Designing an antibody against an EF1B nucleotide exchange domain

How does an antibody grip a surface made mostly of beta strands, where hydrophobic side chains lie among charges and exposed backbone? Covering the greasy parts releases water, but every polar group buried along the way needs a new partner. Our target is a protein from the DPANN archaea containing the guanine nucleotide exchange domain of translation elongation factor EF1B beta/delta.

Here is the target sequence: MGMAMAVYRIYPEENADLAQLVDEISKIDKVKSVQREPIAFGLEVIKVGILFDDKKDKPEETEEKIRSLAGVREMESLDVTLIS

And here is our starting antibody Fv: VH: QVQLQESGPGLVKPSETLSLTCTVSGGSVLSDGVAVGWIRQPPGKGLEWIGSINRFRSTNYNPSLKSRVTISVDTSKNQFSLKMNSMTAADTAVYYCARIHQEIIDVDSMQITKYAEYWGQGTLVTVSS VL: QSALTQPPSVSGAPGQRVAISCTGSSANIGGGALVHWYQQLPRTAPKLLIYGNDKRPSGVPDRFSGSQSGTSASLVITGLQPEDEADYFCQSYDNFFFSVVFGTGTKVTVL

Backbone model:
Amino acid sequence: MGMAMAVYRIYPEENADLAQLVDEISKIDKVKSVQREPIAFGLEVIKVGILFDDKKDKPEETEEKIRSLAGVREMESLDVTLIS
Amino acid sequence: QVQLQESGPGLVKPSETLSLTCTVSGGSVLSDGVAVGWIRQPPGKGLEWIGSINRFRSTNYNPSLKSRVTISVDTSKNQFSLKMNSMTAADTAVYYCARIHQEIIDVDSMQITKYAEYWGQGTLVTVSS
Amino acid sequence: QSALTQPPSVSGAPGQRVAISCTGSSANIGGGALVHWYQQLPRTAPKLLIYGNDKRPSGVPDRFSGSQSGTSASLVITGLQPEDEADYFCQSYDNFFFSVVFGTGTKVTVL
Repeated sequence: MGMAMAVYRIYPEENADLAQLVDEISKIDKVKSVQREPIAFGLEVIKVGILFDDKKDKPEETEEKIRSLAGVREMESLDVTLIS
Repeated sequence: QVQLQESGPGLVKPSETLSLTCTVSGGSVLSDGVAVGWIRQPPGKGLEWIGSINRFRSTNYNPSLKSRVTISVDTSKNQFSLKMNSMTAADTAVYYCARIHQEIIDVDSMQITKYAEYWGQGTLVTVSS
Repeated sequence: QSALTQPPSVSGAPGQRVAISCTGSSANIGGGALVHWYQQLPRTAPKLLIYGNDKRPSGVPDRFSGSQSGTSASLVITGLQPEDEADYFCQSYDNFFFSVVFGTGTKVTVL
């Protein structure tokens, strides 16, 4: 029993405003951590950590809220792990 | 106390699918803070991560192998398995199953650590026509 | 996959000290990823030797110690004994590619 973190990588649409997208993601309930990551020169993606109670919550609801934001092209699950 | 044992064929033909099973004893295949996974070692060479799966059914695959690897769990038999498609001679290796400790070590940076706490004895898989 | 770099071999006489380096990058060790070490005796499976940079599992003698600084880690064996002749692998986790990364391996020879 305990808190878990689901970590995702968000691939933005080509012309998305990354600062605005980061701000919108950060306001979603259960989103704990949002970081921009360079993947190549001049190209960035967004790494997102969602905290959830593994007995009460399903990260899928929060995942869908993020996926439906304007500017989100693709969302990749990287890991789901308990917090020590 | 936790023990792992690989089972499966030692010989696979090129282009065929490898299927291995690992039986866990002395502990549950799905537990808090652990994953189960596979690591391989070509003869005379180093260790290569294949992947793992945990109780959240979150998979973690080596990016270079991801397109041809599936790891699954059978909790009723306390077992987990590896399927690897499209085998070639380069896939000849000793295959180890392992029980992996994993945790988030820093929530703000989303820093994760994993290490293989328990290893099986290994099984040689040769890919030969 | 990018491997962590280790010297291919090191050697020492019984009772001596040997050190094994494990060099990564800012994407792994230099970014705060923890380093773990495995000992592989001839024709056996690897065994966890050090975890979390510097912690020893139960049953591992205190002559084995680990440390990390910058983009590198080190395994030190003091009081080298014949049974320490083995291959040693470091291992970390790449938090960008989300994949386990092993070192290239070091053979320790006891003279």

Every structure and binding effect here is computed, and none is measured. Numbering runs sequentially along each chain, with antibody residues marked heavy or light. Each step mutates the best design so far, which we call the parent.

1. We begin with heavy R55T+D108F+S109R. Heavy Arg55 and Asp108 form salt bridges with target Asp54 and Lys32 respectively, while heavy Ser109 only grazes the surface. With these mutations, the complex is predicted to form about as readily, so we keep the parent. Both bridges disappear, and heavy Phe108 makes backbone hydrogen bonds to target Ser33 and Gln35. Perhaps the bridges are worth little, or the changes offset one another.

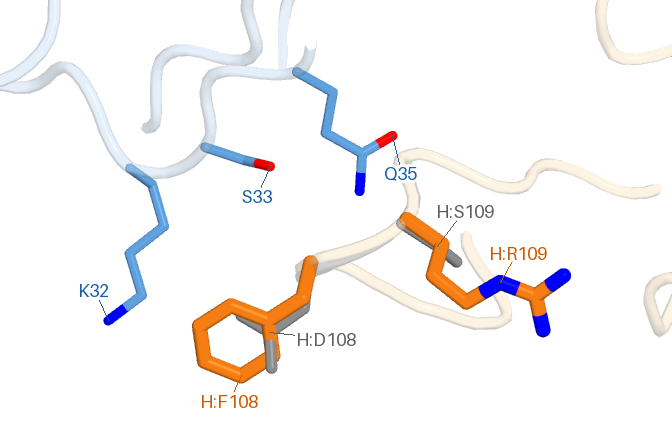
Heavy D108F+S109R beside target Lys32, Ser33 and Gln35, with old side chains gray, new ones orange and target residues blue. The close-ups each come from a single predicted structure, whose polar contacts are dashed; the discussion ignores those that don't recur across predictions.

2. Next comes light Y93R+F98N, in CDR-L3. The tyrosine hydrogen-bonds to target Asp79, and the phenylalanine rests against target Val7, Lys47, Leu78 and Asp79. For this variant, predicted affinity holds steady, and the parent stays. The arginine finds no lasting partner and the asparagine hardly reaches the target. The contacts do not explain why losing both rings costs so little.

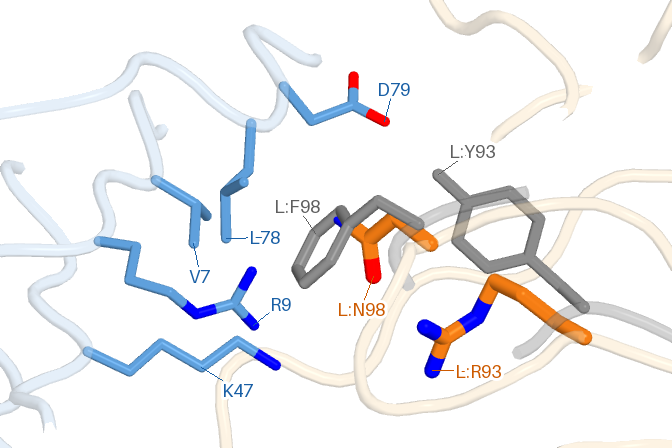
Light Y93R+F98N with target Val7, Arg9, Lys47, Leu78 and Asp79.

3. Consider heavy D32Q+G33H+V107P. Heavy Asp32 leans on target Leu82, which heavy Gly33 just brushes, and heavy Val107 covers target Met5, Lys32 and Ile83. For binding, the combination is modelled as neutral and is set aside. The glutamine and histidine both meet target Leu82, while the proline's packing shrinks to target Ile83. Small gains and losses may cancel.

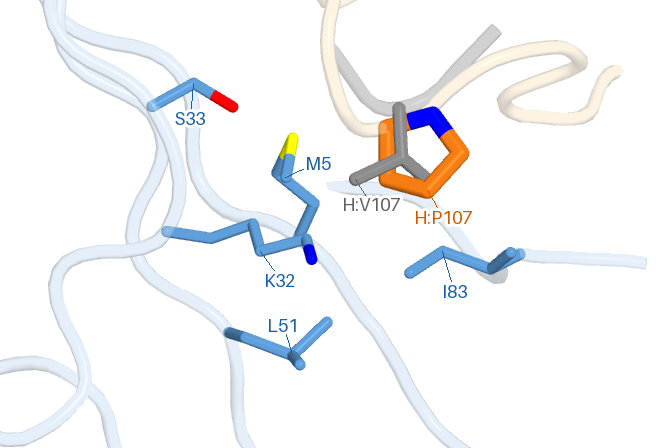
Heavy V107P with target Met5, Lys32, Ser33, Leu51 and Ile83.

4. Now take heavy S58L+D108S+S109T. Heavy Ser58 hydrogen-bonds to the backbone of target Val80, heavy Asp108 pairs with target Lys32, and heavy Ser109 is peripheral. The computed verdict is destabilizing for binding, so the parent stands. The leucine lies against target Asp79, the hydrogen bond and salt bridge go, and heavy Phe56 loses target Ala4, Phe52 and Thr81. Unseating that ring may contribute, though no mutation is isolated.

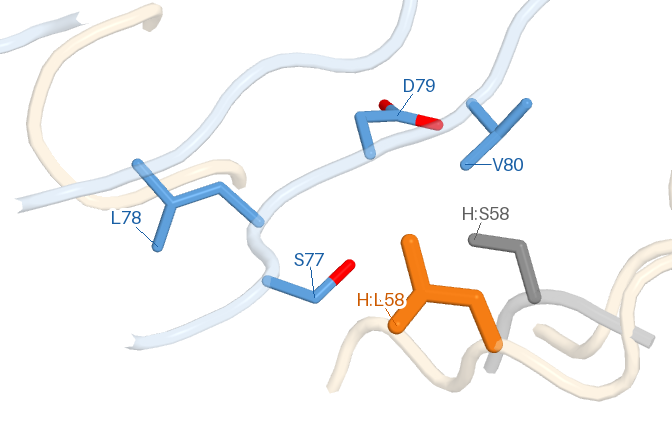
Heavy S58L beside target Ser77 through Val80.

5. This step combines heavy S58I+S109Q with light N95Q. The serines sit as before, and light Asn95 has a backbone hydrogen bond to target Lys47. If the binder takes these mutations, its complex is expected to form as readily, so none is kept. The isoleucine contacts target Asp79 and Val80, heavy Gln109 bonds to target Gln35, and light Gln95 loses the asparagine's bond. Apparently the hydroxyl of heavy Ser58 is replaceable, at least in this company.

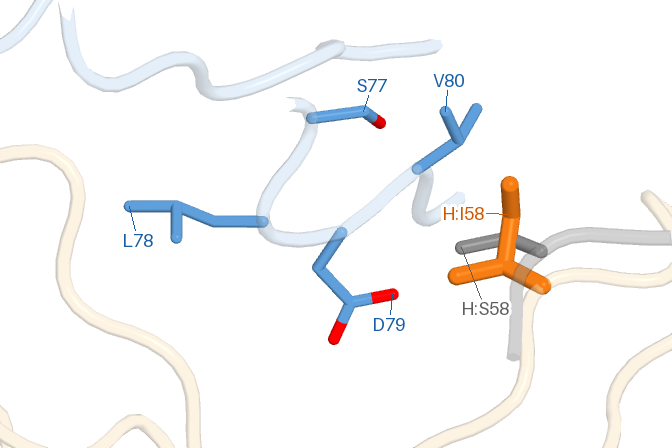
Heavy S58I beside target Ser77 through Val80.

6. Heavy G33F changes the CDR-H1 glycine that skims target Leu82. For this variant, predicted affinity improves, and it becomes the parent. The ring spreads across target Leu82, Ile83 and Ser84, and heavy Gln102 trades packing for a hydrogen bond at target Thr81. The likely gain is burial of surface that glycine leaves open and that the histidine of step 3 only partly reaches.

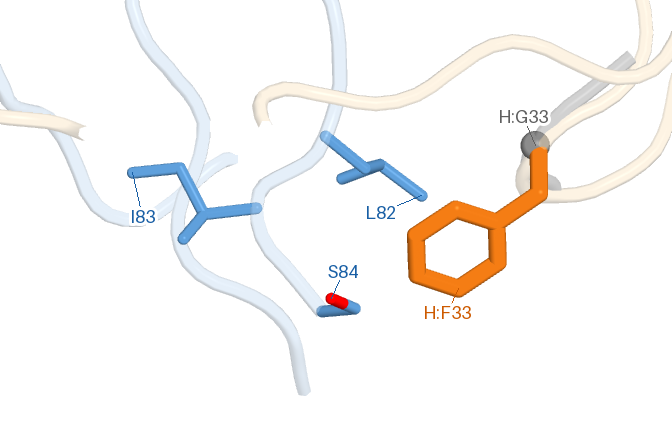
Heavy G33F with target Leu82, Ile83 and Ser84.

7. We turn to heavy D32S+F33E+N54F. The aspartate and phenylalanine share target Leu82, and the asparagine bonds to the backbone of target Val80. For binding, this set is predicted to be detrimental, and we drop it. Heavy Ser32 and Glu33 scarcely reach the target. Heavy Phe54 finds target Leu82, but heavy Phe56 loses target Ala4, Phe52 and Asp54. Replacing a ring with a charge beside hydrophobic residues is plausibly part of the cost.

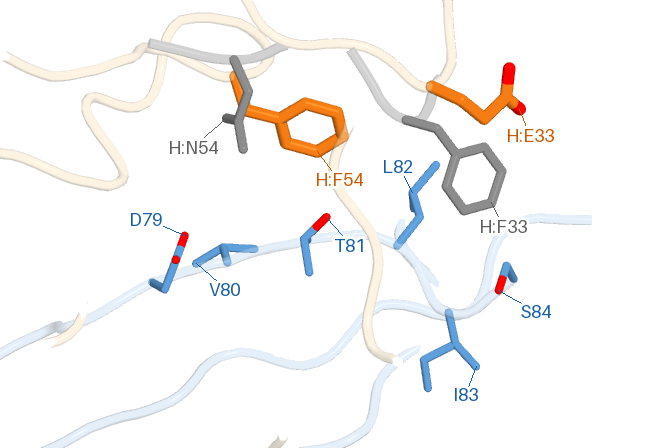
Heavy F33E+N54F along target Asp79 through Ser84.

8. Heavy I100F+I104V takes us into CDR-H3. Heavy Ile100 has no stable target contact, whereas heavy Ile104 touches target Met5, Thr81, Leu82 and Ile83 and pairs with the leucine's backbone. The modelled verdict is stabilizing for binding, and both mutations carry forward. The valine keeps the backbone pairing and most of the packing, and the phenylalanine stays off the target. Heavy Ser58 and Gln102 gain hydrogen bonds to target Asp79, as does heavy Asn60 to the backbone of target Leu78. The loops may be settling differently, through either mutation or both.

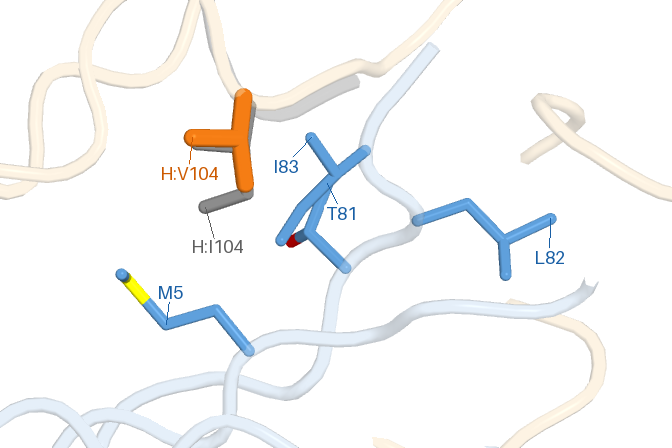
Heavy I104V with target Met5, Thr81, Leu82 and Ile83.

9. Heavy K114M replaces a lysine that pairs with target Asp79 in the starting design but has no regular partner in this parent. With methionine there, the complex is predicted to form as readily, and the parent remains. The methionine also stays clear of the target, which probably explains the indifference.

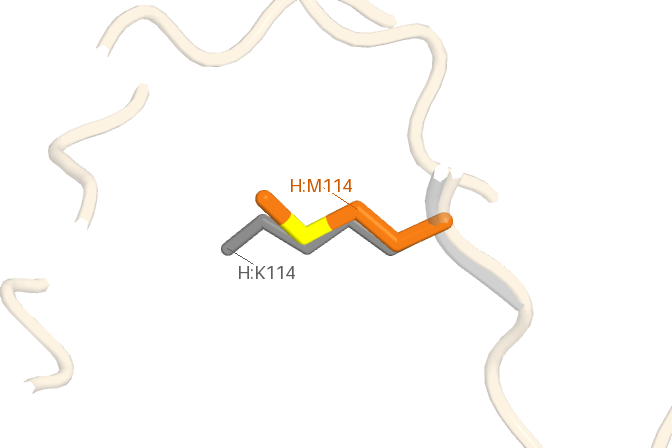
Heavy K114M, with no target residue near enough to draw.

10. Now we have heavy E103P+I112V with light Y93N. The glutamate hydrogen-bonds to target Ser84, the isoleucine covers target Asp79 and Thr81, and the tyrosine bonds to that same aspartate. For this variant, computed affinity declines sharply, and we discard it. None of the replacements holds those contacts, and heavy Val104 loses its backbone pairing with target Leu82. Proline restricts the backbone and may distort the loop, although the accumulated losses could also be responsible.

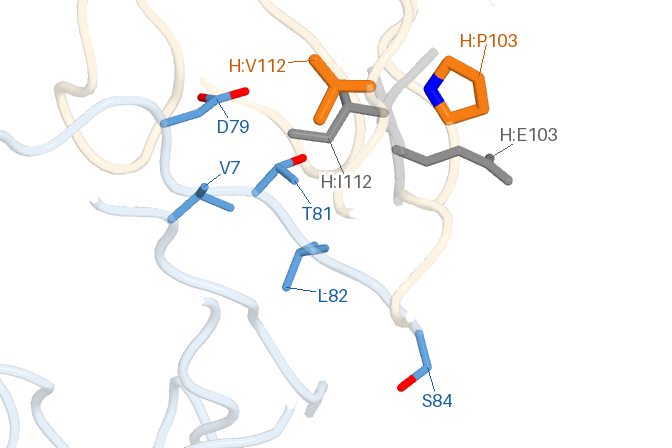
Heavy E103P+I112V with target Val7, Asp79, Thr81, Leu82 and Ser84.

11. In heavy D32A+S58V+V104W, the outgoing aspartate touches target Leu82, the serine bonds to target Asp79 and Val80, and the valine nestles among target Met5, Thr81 and Ile83. For binding, the predicted effect is strongly detrimental, so the parent stays. The tryptophan reaches further, to target Val7 and Asp79, yet heavy Arg55 loses its salt bridge and heavy Val107 and Met110 lose some packing. A bulky ring may be making its own contacts at its neighbours' expense, though the other mutations could share the blame.

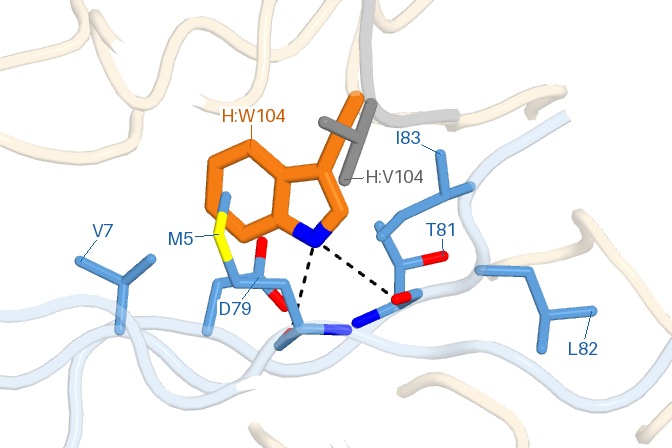
Heavy V104W with target Met5, Val7, Asp79 and Thr81 through Ile83.

12. Light A33G removes a methyl group from a CDR-L1 residue with no persistent target contact. The computed verdict is neutral for binding, and we retain the alanine. The glycine is equally detached. Heavy Glu103 loses its bond to target Ser84, which suggests that this bond alone does not account for step 10.

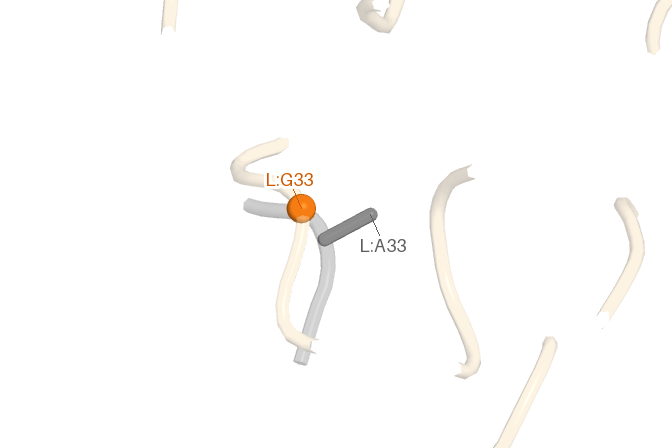
Light A33G, with no target residue near enough to draw.

13. Next, heavy V104T accompanies light F98V. The old valine sits by target Met5, Thr81 and Ile83, and the old phenylalanine by target Val7, Lys47, Leu78 and Asp79. With both mutations, the complex is expected to form as readily, and neither is adopted. The threonine keeps the backbone pairing and target Ile83, while light Val98 keeps only target Leu78. Threonine's valine-like shape may be enough, and the light-chain ring again looks dispensable.

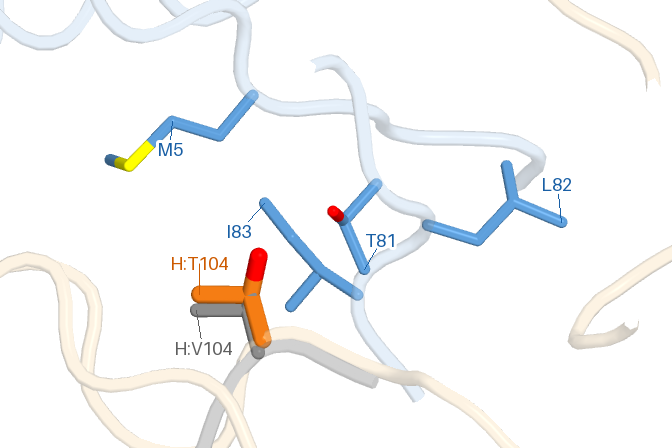
Heavy V104T with target Met5, Thr81, Leu82 and Ile83.

14. Consider heavy Q102H+D108F+K114M. The glutamine hydrogen-bonds to target Asp79 and Thr81, the aspartate now merely brushes target Lys32, Ser33 and Gln35, and the lysine is unengaged. For this variant, predicted affinity improves, giving us a new parent. The histidine bonds to target Asp79 and makes a backbone hydrogen bond to target Thr81, while the phenylalanine adds backbone bonds to target Ser33 and Gln35. Heavy Phe56 regains target Phe52, and heavy Met110 regains target Val7. Since K114M alone is neutral, the other mutations are likelier causes, but we cannot separate them.

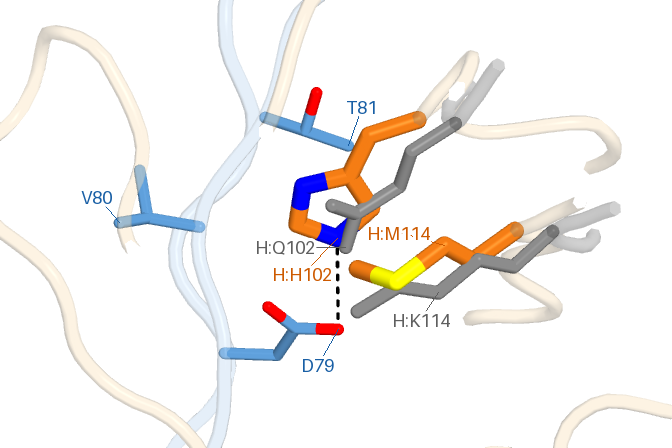
Heavy Q102H+K114M with target Asp79, Val80 and Thr81.

15. Heavy F100L exchanges a ring that has no steady hold on the target. For binding, it is modelled as neutral, and the phenylalanine stays. Leucine makes no lasting contact either, though heavy Ser58 and Asn60 pick up hydrogen bonds. Any influence from this position seems indirect and does not appear to require a ring.

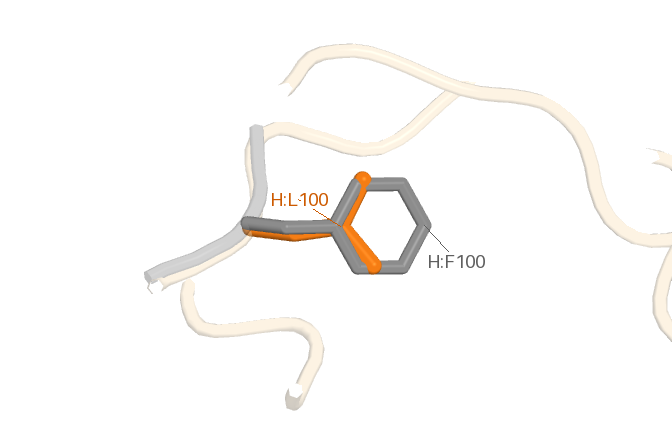
Heavy F100L, with no target residue near enough to draw.

16. Here heavy H102Y joins light Y93H. Both outgoing residues hydrogen-bond to target Asp79, and the histidine also engages target Thr81. The predicted verdict is strongly destabilizing for binding, so we keep the parent. Heavy Tyr102 still bonds to target Asp79 but lacks the backbone bond to target Thr81, and light His93 falls out of contact. The larger ring may fit poorly. Light Tyr93 may also matter here, although step 2 tolerates its loss in another setting.

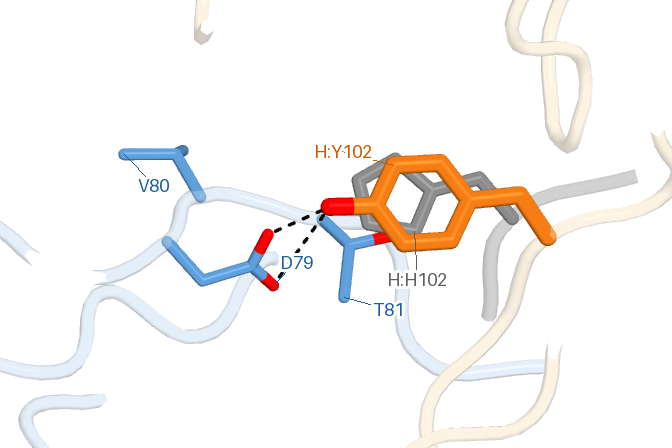
Heavy H102Y with target Asp79, Val80 and Thr81.

17. Heavy F108W enlarges a residue with backbone hydrogen bonds to target Ser33 and Gln35. With tryptophan, the complex is predicted to form as readily, and the parent is unchanged. Only the bond to target Ser33 remains. Neither ring packs firmly against the target, so extra aromatic surface presumably has little to offer.

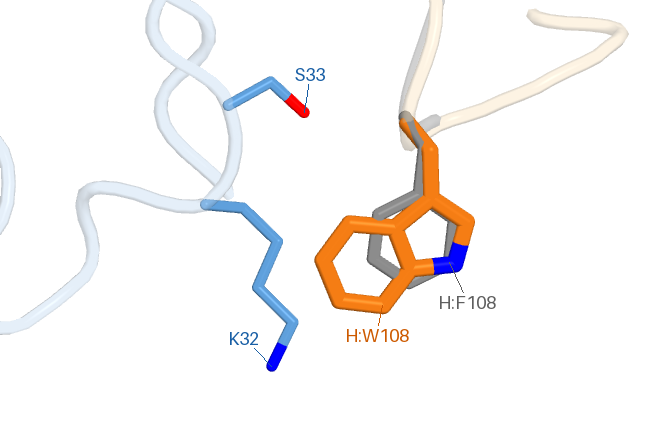
Heavy F108W with target Lys32 and Ser33.

18. Heavy F33Y adds a hydroxyl to the ring lying over target Leu82, Ile83 and Ser84. For this variant, computed affinity holds steady, and we keep phenylalanine. Tyrosine preserves the packing and bonds to the backbone of target Ile83. That bond may only repay the cost of taking the hydroxyl out of water.

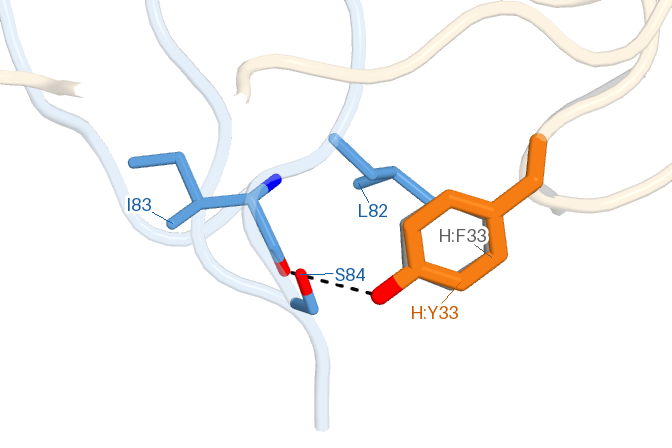
Heavy F33Y with target Leu82, Ile83 and Ser84.

The best design overall comes from step 14. It carries heavy G33F+I100F+Q102H+I104V+D108F+K114M with the original light chain. Its interface is modelled with confidence, and it is predicted to bind far better than the start.

Here is its sequence: VH: QVQLQESGPGLVKPSETLSLTCTVSGGSVLSDFVAVGWIRQPPGKGLEWIGSINRFRSTNYNPSLKSRVTISVDTSKNQFSLKMNSMTAADTAVYYCARFHHEVIDVFSMQITMYAEYWGQGTLVTVSS VL: QSALTQPPSVSGAPGQRVAISCTGSSANIGGGALVHWYQQLPRTAPKLLIYGNDKRPSGVPDRFSGSQSGTSASLVITGLQPEDEADYFCQSYDNFFFSVVFGTGTKVTVL

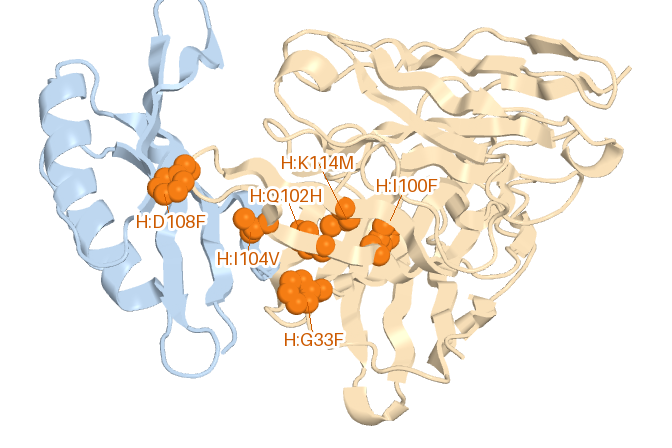
The whole final complex, with the target pale blue, the binder pale orange and side chains that differ from the start as orange spheres.

So what does this target want? Most clearly, the predictions favor phenylalanine or tyrosine at heavy 33, covering target Leu82, Ile83 and Ser84. Along target Leu78 through Leu82, they favor hydrogen-bonding partners of suitable size: asparagines at heavy 54 and 60, histidine at heavy 102, probably tyrosine at light 93, and a compact branched residue at heavy 104 that pairs through its backbone.

Broad hydrophobic contact comes from heavy Phe56 and Met110, supported by light Phe96, though these are never mutated and their value is inferred. Heavy Val107 and Ile112 add aliphatic packing, and heavy 108 accepts either phenylalanine or tryptophan while bonding through its backbone. The original salt bridges and the ring at light 98 appear negotiable.

The predictions disfavor combinations that put glutamate at heavy 33, leucine at heavy 58, tyrosine at heavy 102, proline at heavy 103 or tryptophan at heavy 104, with the caution that each arrives alongside other mutations. On the whole, they favor covering open hydrophobic surface while leaving the neighbouring loops seated against the target's strands.